Substitutions in a minibinder against a Thermotoga FlgN family protein

The target is a FlgN family protein from Thermotoga, with this sequence: MREELKRVLTEKIRLMENMRNLLEEELEAIVNKDFERLESILPHIEELSVSMETCNEILKSSLESHGNGTKLIDLLEIYKDDEEMLSELRSFFETLNKLVFEIEKLKQAIGFHLNYIDFVFNLQRNELTYNRNGSFDRDGPSMFTGRS

The starting binder has this sequence: MTKIQKIAKILFFQAKILDKHIFAYIDFDSELGKKIKKAADEANKLEDQWAMNGFKGPPPEELKEALKKLRDLLKEYFKKL

The two are predicted to dock like this:
Amino acid sequence: MREELKRVLTEKIRLMENMRNLLEEELEAIVNKDFERLESILPHIEELSVSMETCNEILKSSLESHGNGTKLIDLLEIYKDDEEMLSELRSFFETLNKLVFEIEKLKQAIGFHLNYIDFVFNLQRNELTYNRNGSFDRDGPSMFTGRS
Amino acid sequence: MTKIQKIAKILFFQAKILDKHIFAYIDFDSELGKKIKKAADEANKLEDQWAMNGFKGPPPEELKEALKKLRDLLKEYFKKL
């Protein structure tokens, strides 16, 4: 129980750090308008996300073994006399917090690029006006071209 | 759909997928967690509506406000950890 939990926490920390690195590369590609690089990074993020999801299921199972409805924050009290486990939990929370901020940065960059890129494109198309009612195309969001 | 629009769609969808890794650690029974759930549901609804229109035009102002609200709540939640 303790050893499996520690192993899963260490693995999740590693996966989250790898995700942070990939997201920073993606943010850099957005800033540099390197769309080819953006496309090349996408499969790596997807693969890592799958690994993170598998790790989440193992962590969820490990939490349930500590009592029904046990949350990750509850482990700080459960292991309050275990300095090694507390250090691992603090490292996990610190890494999680950094990942949250990284995803927030990505959402802000996407929000900016959706507004800015689409706005510039509409100006080039219309020149003087954009019309809120001009969007009747039926292509749909599922027209993802993906390279697989 | 232009190349820029396709890339923006991919990035936006990817950010939505990454949210599930965040939500795995939220206690939705807490007061703040309940607010996050409600804000996430609102943002998802507006997002789906914009996606049904093919991401055409600027994002709706209501969607931008909903995403900002959700982001602020998530920031508050994880600041306490």

All structures and all changes in binding described here are computed, and none has been checked by experiment.

What happens with R to K at position 71 of the binder, where the arginine lies against target E104 and forms a salt bridge with it?

Prediction: Binding is expected to stay about the same, and the starting design remains the template, the best design so far. The binder shifts, and the lysine touches target F101 instead, so the salt bridge appears dispensable.

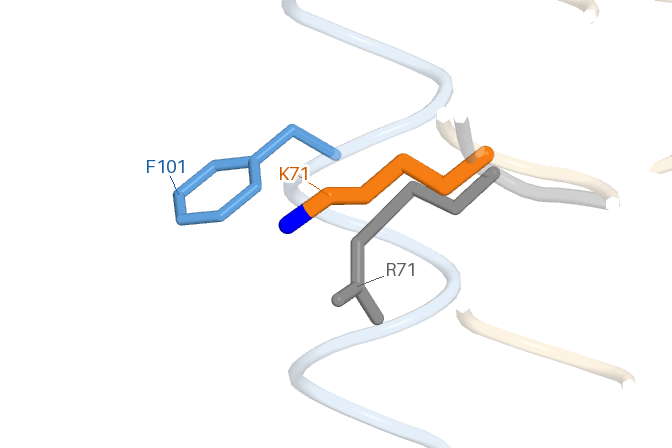
R to K at position 71 near target F101, with the old binder overlaid on the new pose (old side chain gray, new orange, target residues blue). In every panel, a dashed line is a polar contact in that particular model; some don't hold up in repeat predictions, and the text doesn't count them.

Binder K9, in helix 1, has no steady contact with the target. What does K to A at position 9 do?

Prediction: Predicted binding is essentially unchanged, and the template stays. The alanine finds no partner either, which probably explains the tolerance. Elsewhere, binder D27 gains a salt bridge with target K71.

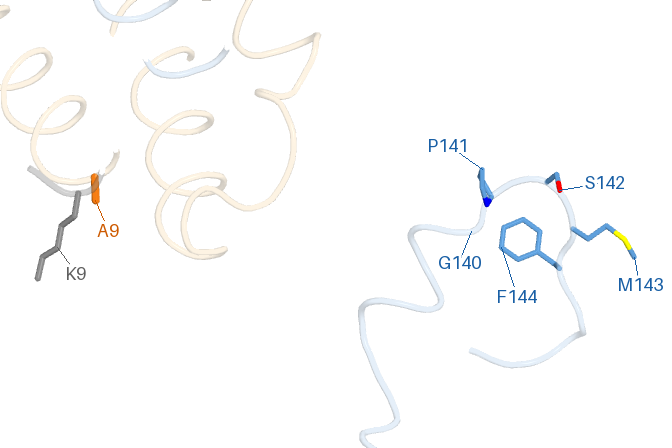
K to A at position 9, with target residues G140 through F144.

What if R to K at position 71 is combined with K to Q at position 75? Both sit in helix 3, where R71 pairs with target E104 and K75 has no steady partner.

Prediction: This mutant is expected to be a stronger binder and becomes the template. In a shifted pose, binder K71 touches target F101 and E104, while Q75 rests against target N97 and V100 and hydrogen bonds to the side chain and backbone of N97. Since the substitution at 71 made little difference alone, the glutamine's amide is the likely source of the gain, though the two may cooperate.

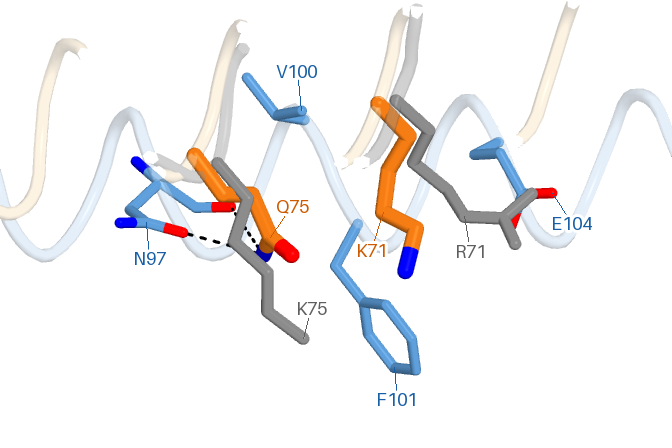
R to K at position 71 and K to Q at position 75 by target N97, V100, F101 and E104, with the old binder overlaid on the new pose.

In helix 2, binder E47 forms a salt bridge with target K107. How does E to D at position 47 fare?

Prediction: The substitution is expected to hurt and is dropped. The aspartate has no steady contact, the pose moves, and binder H21 loses its hydrogen bond to target N56. The charge is the same, but the shorter side chain probably cannot reach the lysine.

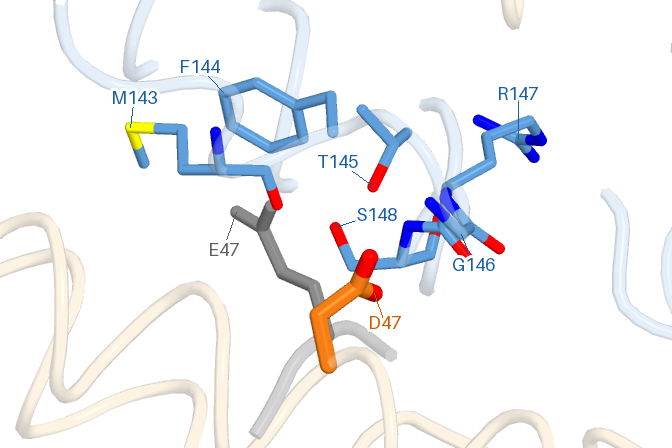
E to D at position 47, with target M143 through S148 and the old binder overlaid on the new pose.

What follows from F to M at position 12 together with D to K at position 27? In helix 1, F12 lies against target K107 and I110, and the loop residue D27 touches target K71.

Prediction: Predicted binding is reduced, so neither is kept. The binder shifts, with M12 touching only target I110 and K27 still beside target K71. Losing the ring or bringing two positive charges together could be responsible, and this mutant cannot separate them.

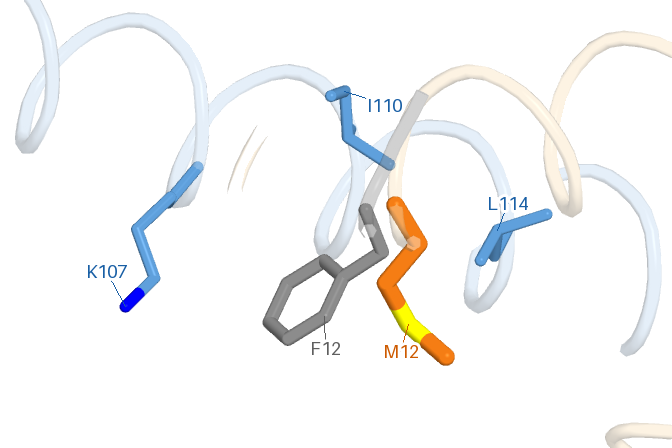
F to M at position 12, with target K107, I110 and L114.

Binder H21, in helix 1, hydrogen bonds to target S49 and N56 and nestles against M52 and E53. What is the effect of H to R at position 21?

Prediction: A much weaker binder is expected, and the histidine stays. The mutant cannot be placed reliably on the target, so its contacts are unknown. A long, charged arginine may not fit a site that suits a compact ring.

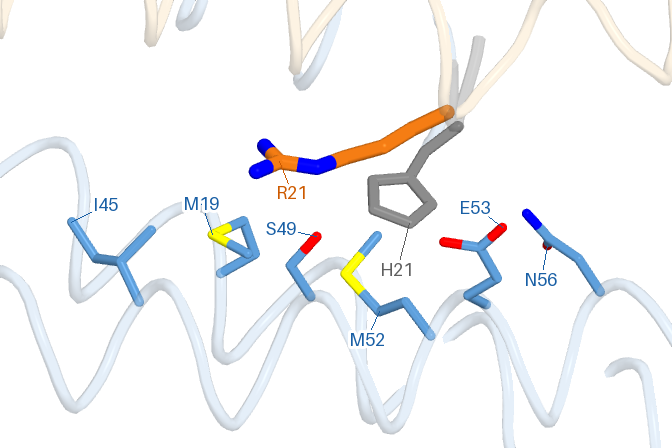
H to R at position 21, overlaid on the template's pose, with target M19, I45, S49, M52, E53 and N56.

How about K to P at position 3, where the lysine near the start of helix 1 forms a salt bridge with target E39?

Prediction: Predicted binding is improved, and this mutant is the new template. The proline has no steady target contact, but binder P59 and K64 now meet target F112, and L67 meets target Q108, while H21 loses its bond to target N56. Proline is often comfortable in a helix's first turn and may help indirectly by settling the binder's shape.

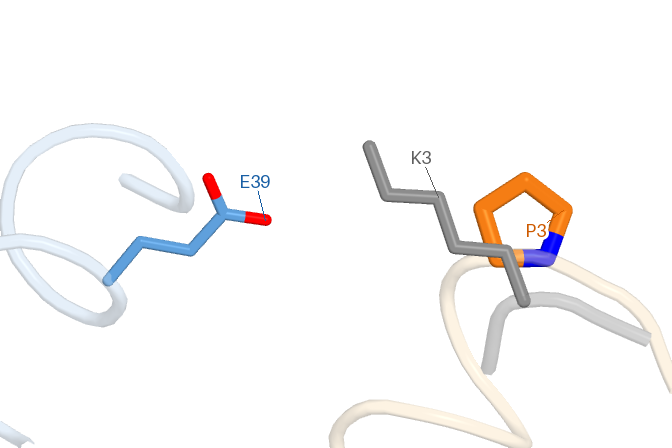
K to P at position 3, with target E39.

Binder I10, in helix 1, only grazes target L42. What comes of I to H at position 10?

Prediction: This is expected to hurt badly and is not kept. The histidine does lie against target L42, but distant contacts go, including the bond from binder Q75 to the backbone of target N97. A polar ring may sit poorly beside the leucine and disturb the wider fit.

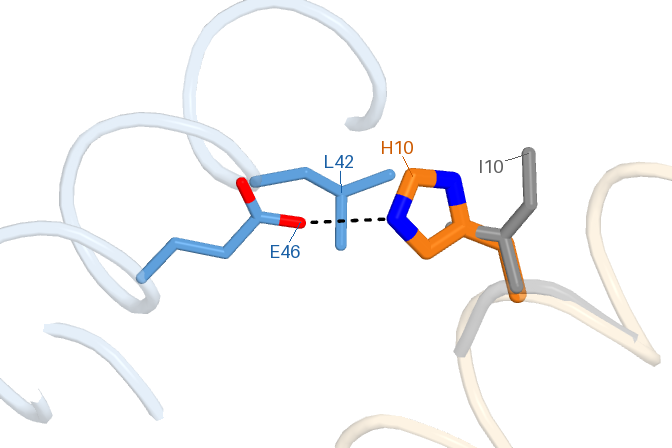
I to H at position 10, with target L42 and E46.

What does A to M at position 15 do, given that this helix 1 alanine touches target K107?

Prediction: Predicted binding is greatly reduced, and the alanine stays. The methionine reaches target L106, K107 and I110, yet binder T2, I22 and P59 lose contacts with target D118, L99 and G111, respectively. The larger side chain probably acts as a wedge in a tight space.

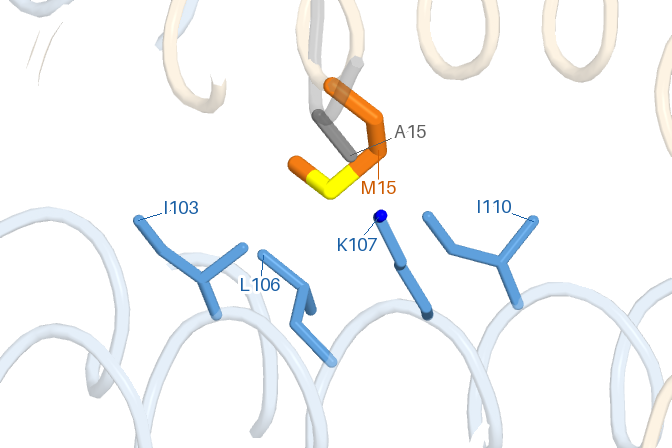
A to M at position 15, with target I103, L106, K107 and I110.

In helix 3, binder L63 rests on target F112. What happens with L to Q at position 63?

Prediction: Little change in binding is expected, and the template stands. The glutamine has no steady contact, and binder P59 and K64 also let go of target F112, suggesting that this patch contributes only modestly.

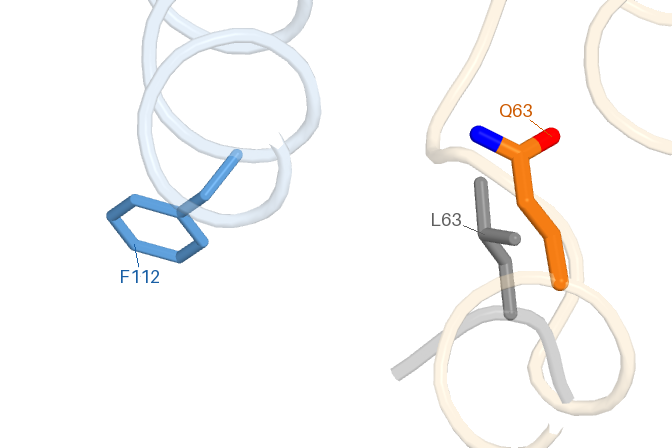
L to Q at position 63, with target F112.

What about K to L at position 64 with F to I at position 78, both in helix 3? Binder K64 touches target F112 and makes a backbone hydrogen bond to Q108, while F78 covers target F93, L96, N97 and V100.

Prediction: The mutant is expected to be a weaker binder and is set aside. L64 only brushes target Q108, and I78 keeps its neighbors except target V100. The lost hydrogen bond or the smaller side chain at 78 could matter, but neither substitution is tested alone.

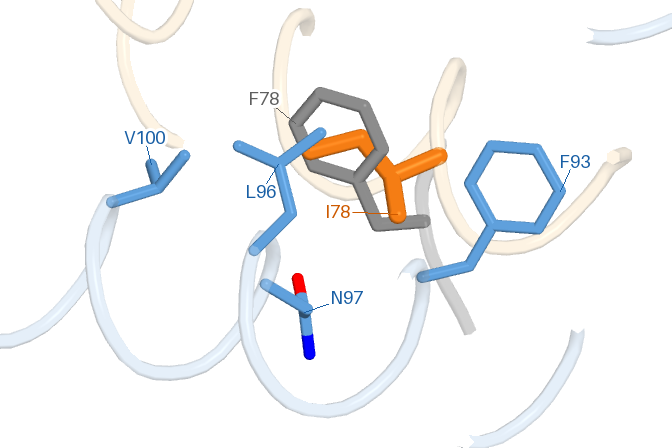
F to I at position 78, with target F93, L96, N97 and V100.

Binder K6, in helix 1, makes only glancing contact with target T145. How does K to R at position 6 fare?

Prediction: Predicted binding is reduced, so the lysine remains. The arginine has no steady partner, and contacts with target F112 and Q108 disappear elsewhere. The local contacts do not explain this result.

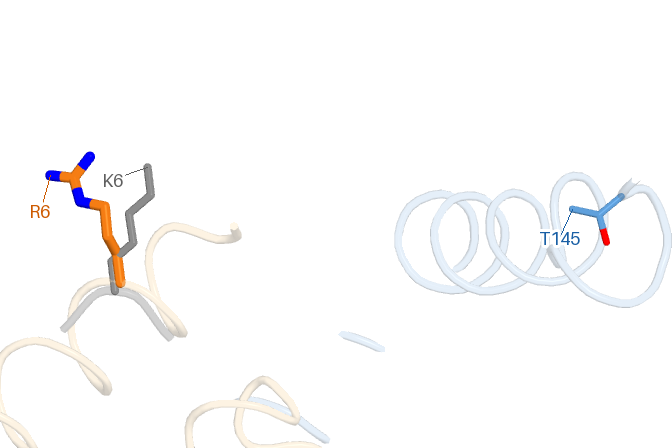
K to R at position 6, with target T145.

What follows from D to A at position 27, where the template's loop aspartate forms a salt bridge with target K71?

Prediction: A far weaker binder is expected, and D27 is retained. The alanine makes no steady contact, the pose shifts, and contacts with target L99, Q108 and F112 are lost. The charge pair plausibly anchors this loop. The earlier mutant with lysine here also lost ground, though its smaller drop is hard to compare, given its different template and second substitution.

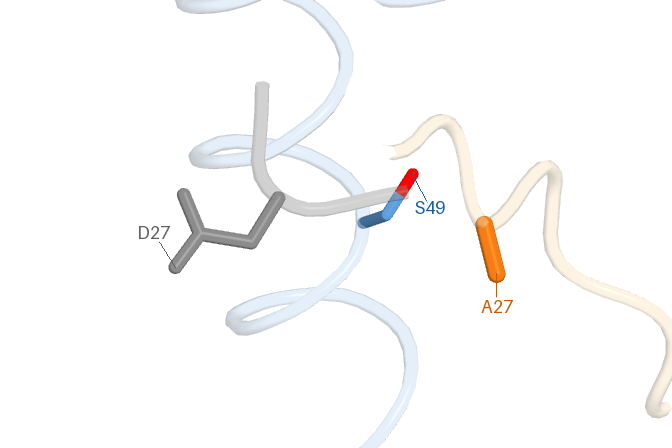
D to A at position 27, with target S49 and the old binder overlaid on the new pose.

In the current template, binder F12 touches target I110. What is the effect of F to Y at position 12?

Prediction: The substitution is expected to help and joins the template. The tyrosine lies against both target K107 and I110, and binder A15, L18 and K20 gain contacts with target L106, I45 and E53, respectively. Keeping the ring while adding a polar tip may suit this partly charged surface and seat helix 1 more closely.

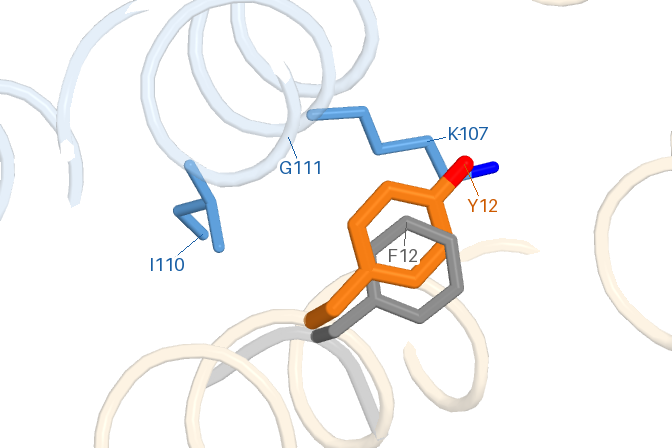
F to Y at position 12, with target K107, I110 and G111.

What does I to K at position 4 do, where the helix 1 isoleucine touches target F35, L114 and D118?

Prediction: Predicted binding is about level, and the template is unaltered. The lysine touches target D118 and F121 and forms a salt bridge with D118, which may offset the hydrophobic contacts it gives up.

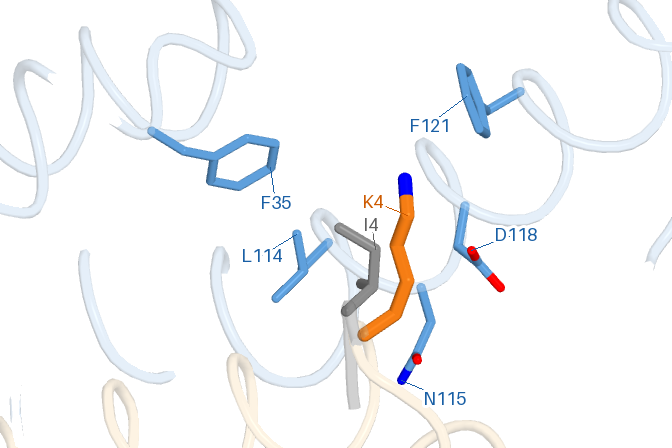
I to K at position 4, with target F35, L114, N115, D118 and F121.

Binder L67, in helix 3, sits against target K107 and Q108. What comes of L to W at position 67?

Prediction: This mutant is expected to bind more weakly and is dropped. The tryptophan has the same partners, and binder Y12 gains hydrogen bonds to the target backbone, but I7, L11 and A15 lose target F35, L42 and L106, respectively. The bulky ring probably disturbs the hydrophobic seating of helix 1.

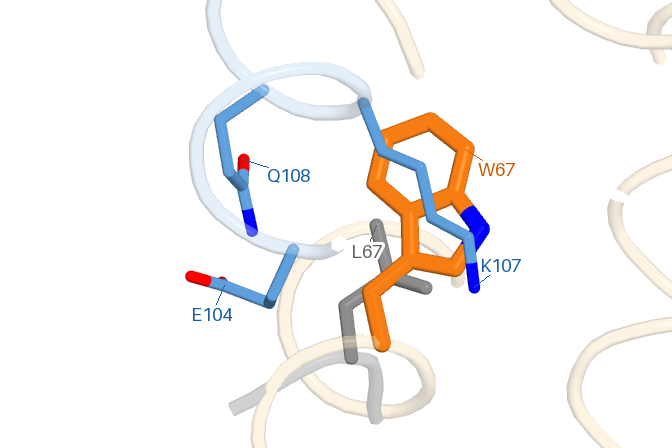
L to W at position 67, with target E104, K107 and Q108.

How about I to L at position 7, where the helix 1 isoleucine leans on target F35?

Prediction: No real change in binding is expected, so the isoleucine stays. Leucine also touches target F35, which apparently accepts either shape of hydrophobic side chain.

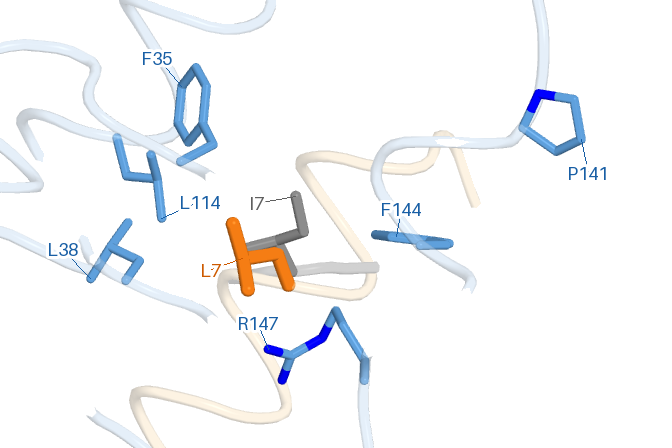
I to L at position 7, with target F35, L38, L114, P141, F144 and R147.

At the binder's C terminus, L81 touches target I73, L76 and F93. What happens with L to A at position 81?

Prediction: Predicted binding is roughly unchanged, and the template holds. The alanine keeps only target F93, suggesting that the other contacts at this chain end add little.

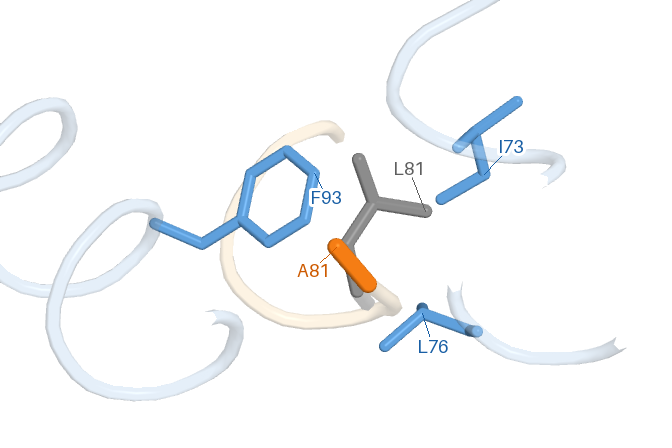
L to A at position 81, with target I73, L76 and F93.

The best design overall carries K to P at position 3, F to Y at position 12, R to K at position 71 and K to Q at position 75. It is predicted to be a far stronger binder than the start, with a confidently modelled interface.

Its sequence is: MTPIQKIAKILYFQAKILDKHIFAYIDFDSELGKKIKKAADEANKLEDQWAMNGFKGPPPEELKEALKKLKDLLQEYFKKL

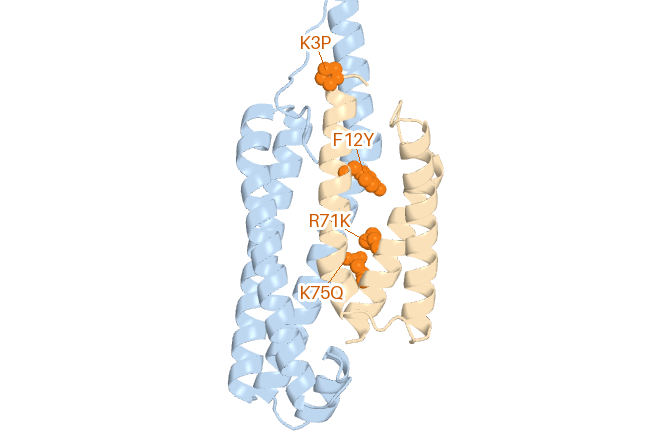
The whole final complex, with the target pale blue, the binder pale orange and the side chains that differ from the start as orange spheres.

The predictions favor a binder that lays helices 1 and 3 along the target's helices. In helix 1, L11, L18, I22 and Y25 cover hydrophobic target residues, and D19 and K20 pair with target K107 and E53, although none of these positions is varied. Among the residues tried, this helix does best with proline at 3, hydrophobic isoleucine at 10, aromatic tyrosine at 12, small alanine at 15 and compact histidine at 21. In helix 3, the predictions favor a moderately sized leucine at 67 and, alongside K71, a glutamine at 75 that hydrogen bonds to target N97, with F78 covering the neighboring hydrophobic patch. The loop does best with an acidic residue at 27, facing target K71.

Binder positions 4, 7, 9, 63 and 81 tolerate the substitutions tried. The predictions argue against added bulk at 15 or 67, histidine at 10, arginine at 21 and removal of the charge at 27. Even substitutions that preserve charge, at 6 and 47, are expected to weaken binding.